# Design review: a minibinder for a Lokiarchaeota acyl-CoA thioesterase

The target, an acyl-CoA thioesterase from Candidatus Lokiarchaeota archaeon (possibly one domain of it): MSDLKDNFVKRLLSVKDSIKVKVRFDDTDAMGVVHFKNYLIYLDDGFVAFMNQIENPVEIAVVKEGIVFPVKKIDIVYENFAKFGDYIIVNTQIKEVGKSSITFLHQMYRKSDNALLAKVECIRLIMNLQTKELLNAQKFLTKYV

The starting design, a 66-residue minibinder: MKLLKEVEKNGIKARIYEEDNGYLSVFIEPPDGSIYRERFPESNPEFSSRFKNLEDLADAFIKEFS

Predicted structure:
Amino acid sequence: MSDLKDNFVKRLLSVKDSIKVKVRFDDTDAMGVVHFKNYLIYLDDGFVAFMNQIENPVEIAVVKEGIVFPVKKIDIVYENFAKFGDYIIVNTQIKEVGKSSITFLHQMYRKSDNALLAKVECIRLIMNLQTKELLNAQKFLTKYV
Amino acid sequence: MKLLKEVEKNGIKARIYEEDNGYLSVFIEPPDGSIYRERFPESNPEFSSRFKNLEDLADAFIKEFS
């Protein structure tokens, strides 16, 4: 039982997800350049998509189970900015599973020329919304295994 | 790293540093205790043309978390 769950978590470290997001008009300033804040939305989209890929949907956790994922820390390095009309490729993977946290890596590329836009490290906690109790990350990630 | 500007508004702290490698590093600390570091190359005209000064840059990041 525990060996199946341990192996599953180890395999998660090699899982990669990729999504394509369209830069919306509302994402941009008057010059058509994406505001810094909207890269946080794109990384959230990557997080949700990754959790769907491993069949542990964020929607079910939030809506049905009262589990939330507050940000503990985000580190972003921007190399280029996207503009209105761009598509952004958001790649997501897990870097590390802590006791009550998951560290995600996101890499964002402009689809038209593959230019690197941003590299992101995001540490999310796993928390019961009602009790504010931190939950064990391995148990959360393996709850359907 | 050299501290260039520090602004606090509405309980959100923003600190802007100049890195030795030509990047700016902006630390944002909202009231909930989370920590955000956002870094970008100072020499890229699209970054430098978007802000009139460092206070404007800090205010933009603080507004993001308001």

The site combines a target strand running from Lys72 to Tyr78, the adjoining loop with Glu79, Asn80 and Phe81, and a helix bearing Phe36, Lys37 and Leu40. The binder pairs its strand 4 with the target strand through the backbones of its Ile35, Arg37 and Arg39. Its helix 1 lies against the loop, and its helix 2 against the target helix.

All structures here are computed, and the effect of each swap is inferred from them, not measured. Every round alters the template, meaning the best binder so far, and is judged against it.

## The paired strand and its flanks

Round 1 tries R39Q+R50D+F61M, and the predicted change in binding is a large decrease. No reliable pose emerges. In the template, binder Arg39 lies on target Val77, binder Arg50 forms a salt bridge with target Asp29, and binder Phe61 rests on target Phe36. An aspartate facing Asp29 could turn attraction into repulsion, but the swaps cannot be judged separately.

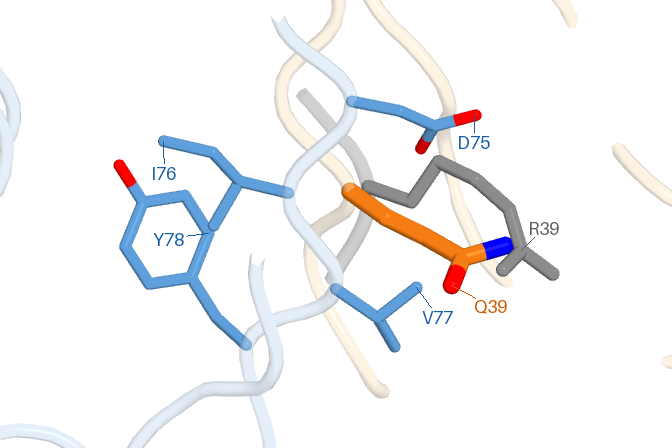
R39Q, laid onto the earlier design's pose beside target Asp75 to Tyr78, with the old side chain gray, the new one orange and target residues blue. The close-ups each come from a single predicted structure, whose polar contacts are dashed; some don't hold up in repeat predictions, and the text doesn't count them.

Looking at S34D+I35T+F61W in round 2, the predicted verdict is strongly unfavorable. The binder's placement becomes uncertain. Its Ser34 only grazes target Val71 and Lys72 in the template, while its Ile35 makes backbone hydrogen bonds to target Lys72 and Ile74. Threonine can make those bonds too, so the cause may lie in local folding or the bulk of binder Trp61.

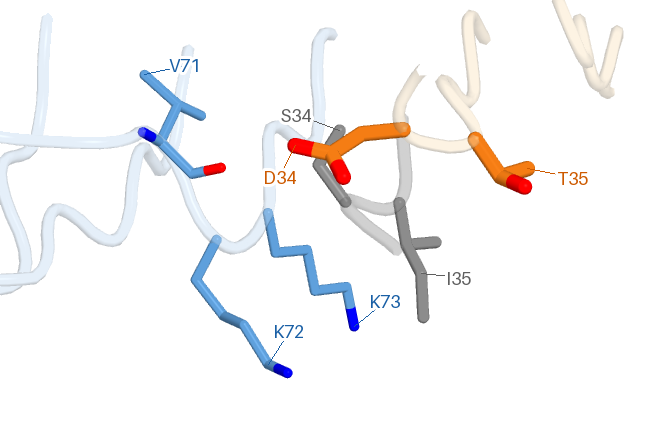
I35T and S34D near target Val71, Lys72 and Lys73.

As for Y36I in round 3, the binder is expected to bind about as well as before. Binder Tyr36 covers target Val71 and Ile74, whereas isoleucine reaches only Ile74. A smaller hydrophobic side chain seems adequate here, though it offers no advantage, and the template stays.

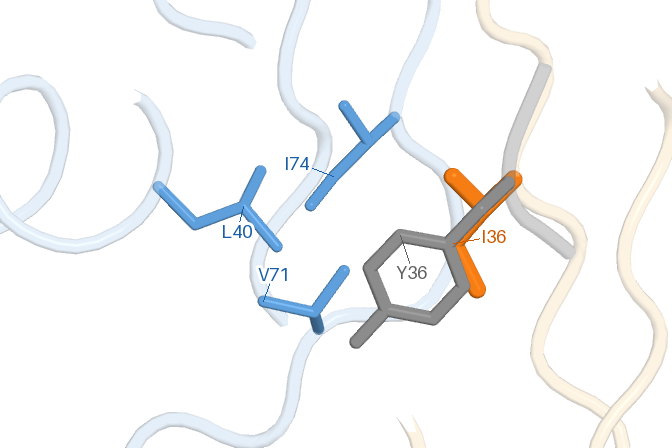
Y36I with target Leu40, Val71 and Ile74.

## Helix 2 and the central strand

Round 4 makes the swap A60H, and the predicted change is an increase in binding. Binder Ala60 has no consistent partner, but histidine reaches target Phe36. Setting a ring against that aromatic side chain plausibly explains the gain. Binder Tyr23 stops packing on target Glu79, though their hydrogen bond remains. A60H enters the template.

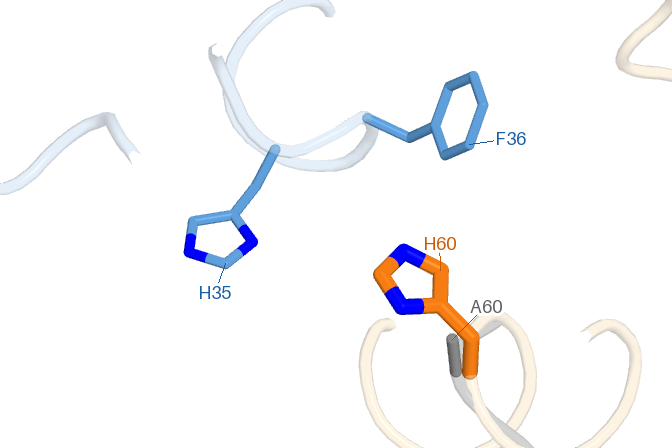
A60H beside target His35 and Phe36.

Looking at Y36I again in round 5, the computed verdict is neutral. As before, the isoleucine keeps target Ile74 and gives up Val71. Binder Tyr23 regains its packing on target Glu79, while binder Glu64 leaves target Phe36, with no net effect. The template keeps its tyrosine.

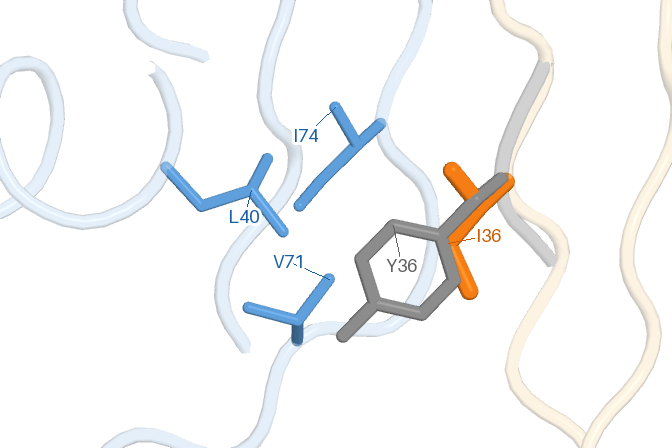
Y36I among target Leu40, Val71 and Ile74.

As for R39F+F47M+E64N in round 6, the binder is predicted to bind far worse. It has no dependable pose. The swaps touch all the main regions: binder Arg39 on the paired strand, binder Phe47 against target Phe36 and Tyr78 through Phe81, and binder Glu64 against target Phe36 and Lys37. Any or all could be responsible.

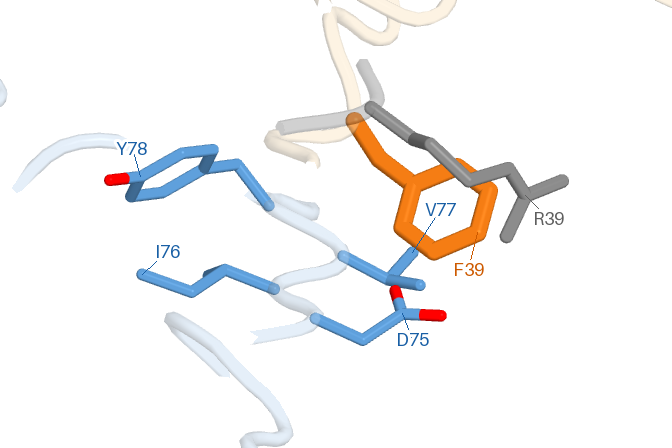
R39F, laid onto the earlier design's pose, with target Asp75 to Tyr78.

Round 7 combines Y23F+R39Q+E64D, and modelled binding shows a large decrease. The complex is too uncertain to read. Phenylalanine lacks the hydroxyl that binder Tyr23 can offer target Glu79, and aspartate shortens the reach of binder Glu64 toward target Lys37. Every variant replacing binder Arg39 has fared badly, but always alongside other swaps, so its importance remains a suspicion.

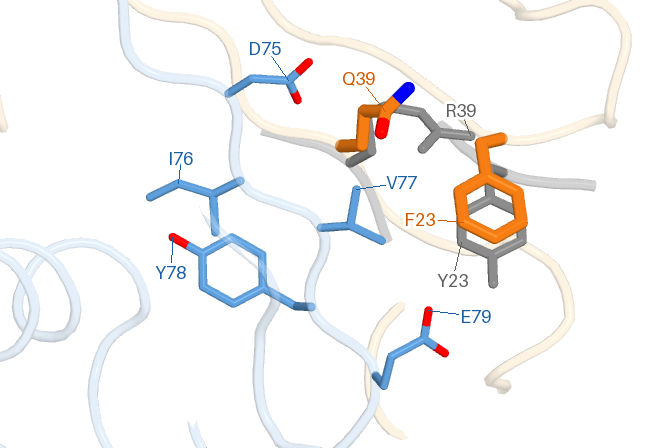
R39Q and Y23F along target Asp75 to Glu79.

## The helices and neighboring loops

Looking at F65Y in round 8, the predicted verdict is unfavorable. Binder Phe65 sits against target Leu40, and so does the tyrosine, so the contacts do not explain the loss. The added hydroxyl may be hard to accommodate without a hydrogen-bond partner.

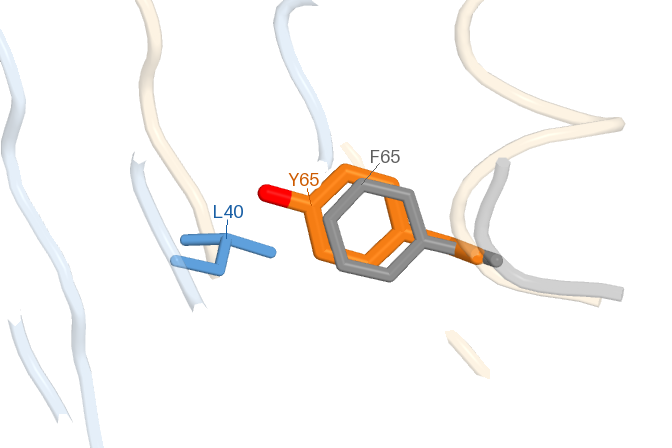
F65Y next to target Leu40.

As for S34W+N44K+F47R in round 9, the binder is expected to end up binding far worse. No credible arrangement is found. In the template, binder Ser34 touches target Val71, binder Asn44 hydrogen-bonds to the backbone of target Glu79, and binder Phe47 lies among the target's aromatic rings. Putting a charge in that last position looks costly, although it is not tested alone.

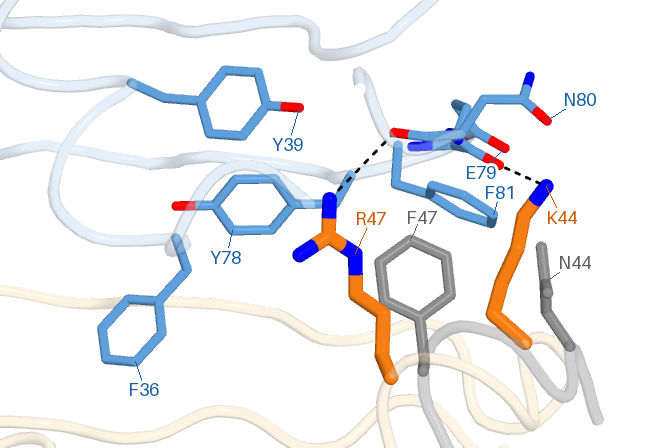
F47R and N44K with target Phe36, Tyr39 and Tyr78 to Phe81.

Round 10 tries R50P, and the predicted change in binding is a decrease. Binder Arg50 pairs its charge with target Asp29 and leans on target Val33 and Phe81. Proline holds none of these contacts, and binder Glu64 also slips off target Phe36. The lost salt bridge and packing are likely causes, and proline may also distort helix 1.

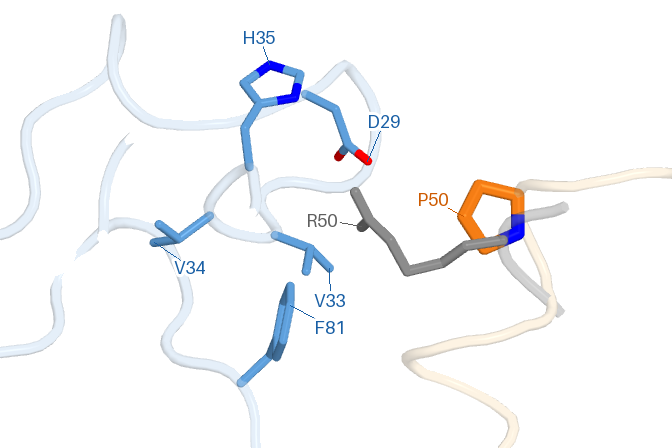
R50P with target Asp29, Val33, Val34, His35 and Phe81.

## Strand 4 and the aromatic patch

Looking at I35M in round 11, the modelled verdict is neutral. Methionine preserves the backbone bonds to target Lys72 and Ile74 and adds a contact with target Lys73, while binder Tyr23 packs on target Glu79 again. The backbone seems to do the main work at this position. The swap is not carried forward.

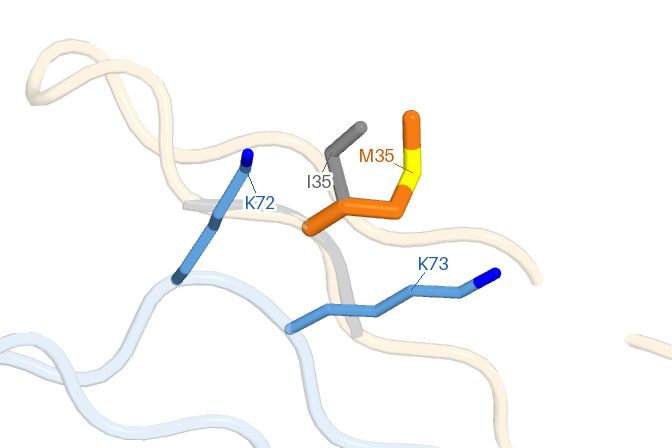
I35M beside target Lys72 and Lys73.

As for F27V+E42K+E46D in round 12, the binder is predicted to bind better. Neither binder position 27 nor 42 holds a target contact, before or after. Binder Glu46 only brushes target Phe81 and Lys83, and aspartate brushes Phe81 alone. Binder Tyr23 recovers its packing on target Glu79, but that also happens in neutral rounds, so the contacts leave the gain unexplained. All three swaps join the template.

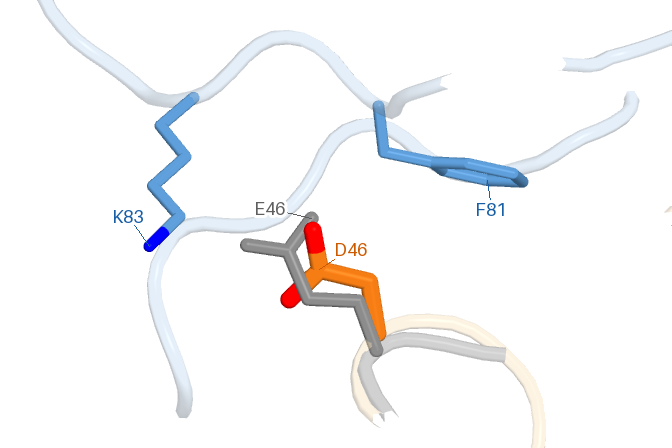
E46D near target Phe81 and Lys83.

Round 13 tests F47Y, and computed binding shows a decrease. In this template, binder Phe47 lies along target Tyr78, Glu79, Asn80 and Phe81. Tyrosine keeps only Phe81 of these and picks up target Phe36. The hydroxyl may fit poorly against the loop, forcing the ring to shift.

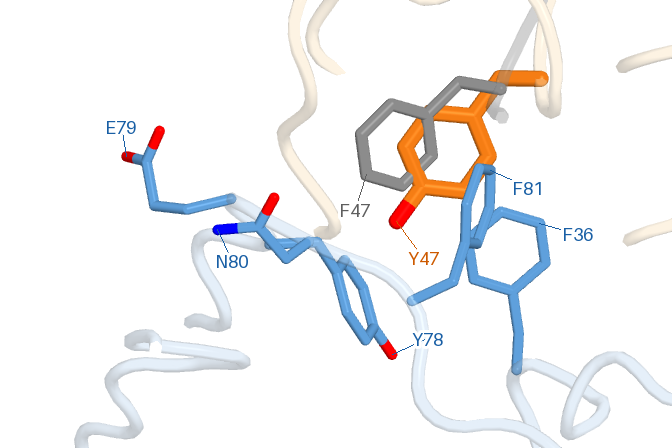
F47Y with target Phe36 and Tyr78 to Phe81.

Looking at I35V+F47M+F61D in round 14, the predicted verdict is unfavorable. Binder Val35 retains the strand pairing but loses target Lys73, binder Met47 keeps only target Tyr78 and Phe81, and binder Asp61 hardly reaches target Phe36. Binder Glu38 and Phe65 move onto Phe36, but Glu38 loses its hydrogen bond to target Tyr78 and other small contacts lapse. Thinner hydrophobic packing is a reasonable explanation, with no single swap to blame.

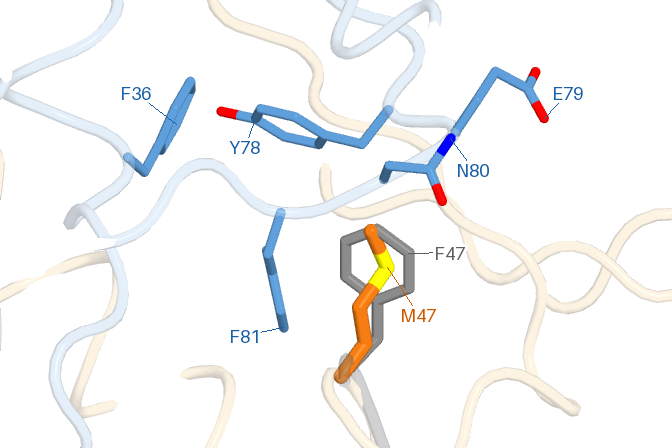
F47M with target Phe36 and Tyr78 to Phe81.

As for E38F in round 15, the binder is expected to end up binding better. Binder Glu38 packs against target Tyr78 and hydrogen-bonds to it. Phenylalanine gives up that bond but covers both Tyr78 and target Ile76, suggesting that this surface prefers a nonpolar ring to a carboxylate. Nearby, binder Tyr36 gains target Leu40, and binder Phe65 shifts from Leu40 to target Lys37. The template takes E38F.

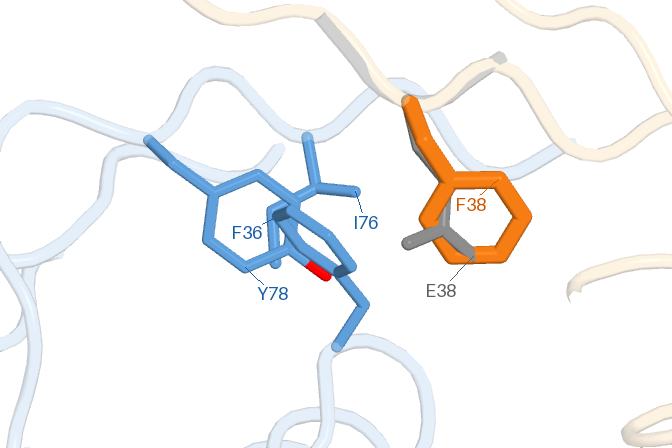
E38F with target Phe36, Ile76 and Tyr78.

## The binder's outer strands and helix 2

Round 16 returns to F65Y, and the predicted change is a decrease in binding. Both rings now rest on target Lys37, and binder Asn44 even regains its bond to the backbone of target Glu79. The contacts again show no cause, but the same result on two templates suggests that the hydroxyl itself is unwelcome.

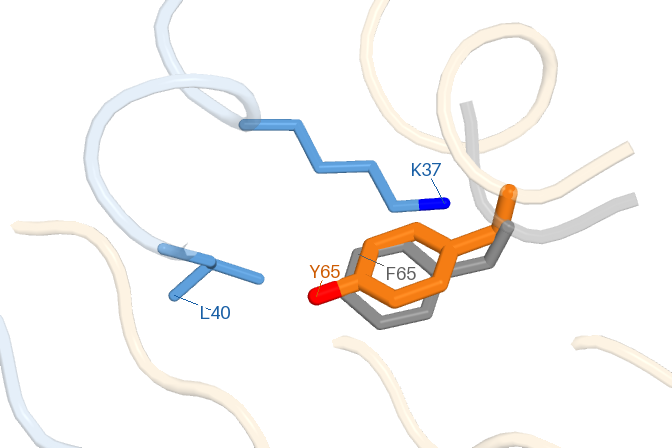
F65Y beside target Lys37 and Leu40.

Looking at V7K+E18D+S25A in round 17, the computed verdict is favorable. None of these positions, on binder strands 1 to 3, has a lasting target contact, yet the interface rearranges. Binder Phe40 gains target Phe81, binder Pro41 gains target Tyr78, and binder Asn44 bonds to the backbone of target Glu79, while binder Phe47 leaves target Tyr78, Glu79 and Asn80. The effect is presumably indirect, through the binder's fold or seating. The three swaps enter the template together.

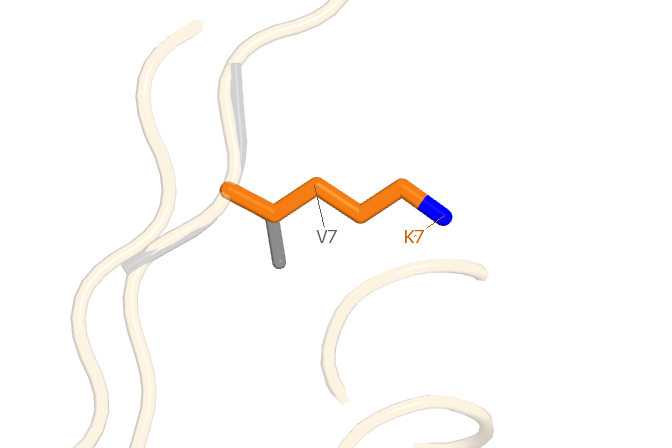
V7K, with no target residue close enough to be drawn.

As for F61R in round 18, the binder is predicted to bind worse. Binder Phe61 packs against target Phe36, whereas arginine only skims Phe36 and Lys37. It probably suffers from losing the ring contact and bringing positive charge near a lysine. Binder Phe40 also loses target Phe81, and binder Arg50 loses target Val33. Binder Phe47 recovers target Tyr78, Glu79 and Asn80 without rescuing the result.

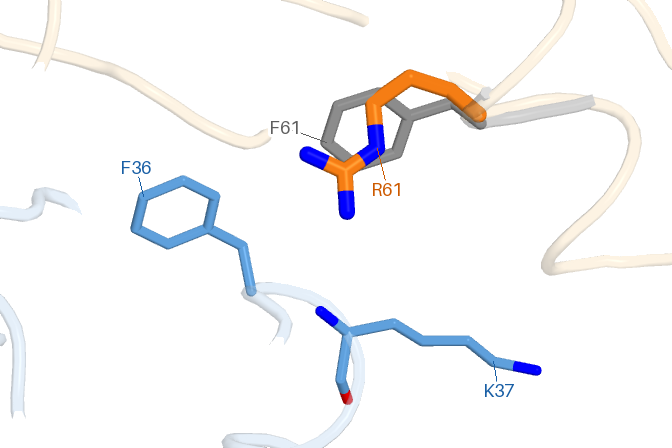
F61R beside target Phe36 and Lys37.

## What this target wants from a binder

The best design is the template from round 17, carrying V7K+E18D+S25A+F27V+E38F+E42K+E46D+A60H. It has a confidently modelled interface and is predicted to bind far better than the start.

Its sequence: MKLLKEKEKNGIKARIYDEDNGYLAVVIEPPDGSIYRFRFPKSNPDFSSRFKNLEDLADHFIKEFS

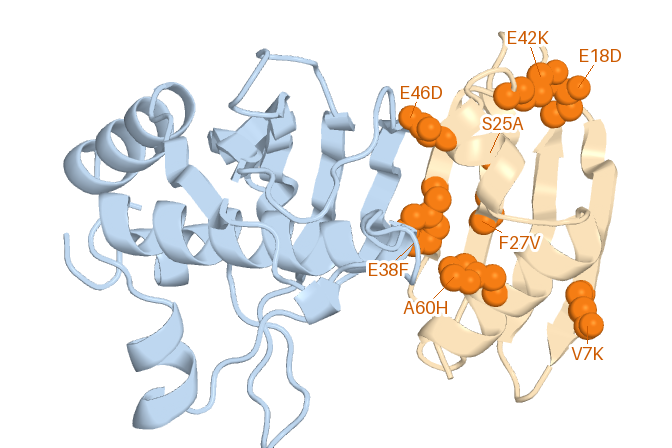
The whole final complex, with the target pale blue, the binder pale orange and side chains that differ from the start as orange spheres.

The predictions favor a binder that pairs a strand with target Lys72 to Tyr78 and covers the neighboring hydrophobic surface with rings. Binder positions 35, 37 and 39 supply the backbone bonds, with Arg37 adding a salt bridge to target Asp75. Position 35 accepts isoleucine or methionine, and position 36 tyrosine or isoleucine. Arg39 is prudent to keep, though it is never changed alone.

Phenylalanine is favored at binder position 38, over target Ile76 and Tyr78, and at 47, 61 and 65, around target Phe81, Phe36 and Lys37. Binder Phe40, never varied, spans the target's three aromatic rings. Histidine improves on alanine at binder position 60, although its contact with target Phe36 is not evident in the final model. On the polar rim, the predictions support keeping binder Arg50 opposite target Asp29. Binder Tyr23, Asn44 and Glu64 also make hydrogen bonds, but none is tested singly.

The swaps to avoid, by these predictions, are tyrosine at binder positions 47 and 65, proline at 50 and arginine at 61. Variants with aspartate at 50 or 61, or arginine at 47, also fare poorly, though only combinations are tested. Swaps away from the interface deserve attention too, since they can improve predicted binding without touching the target.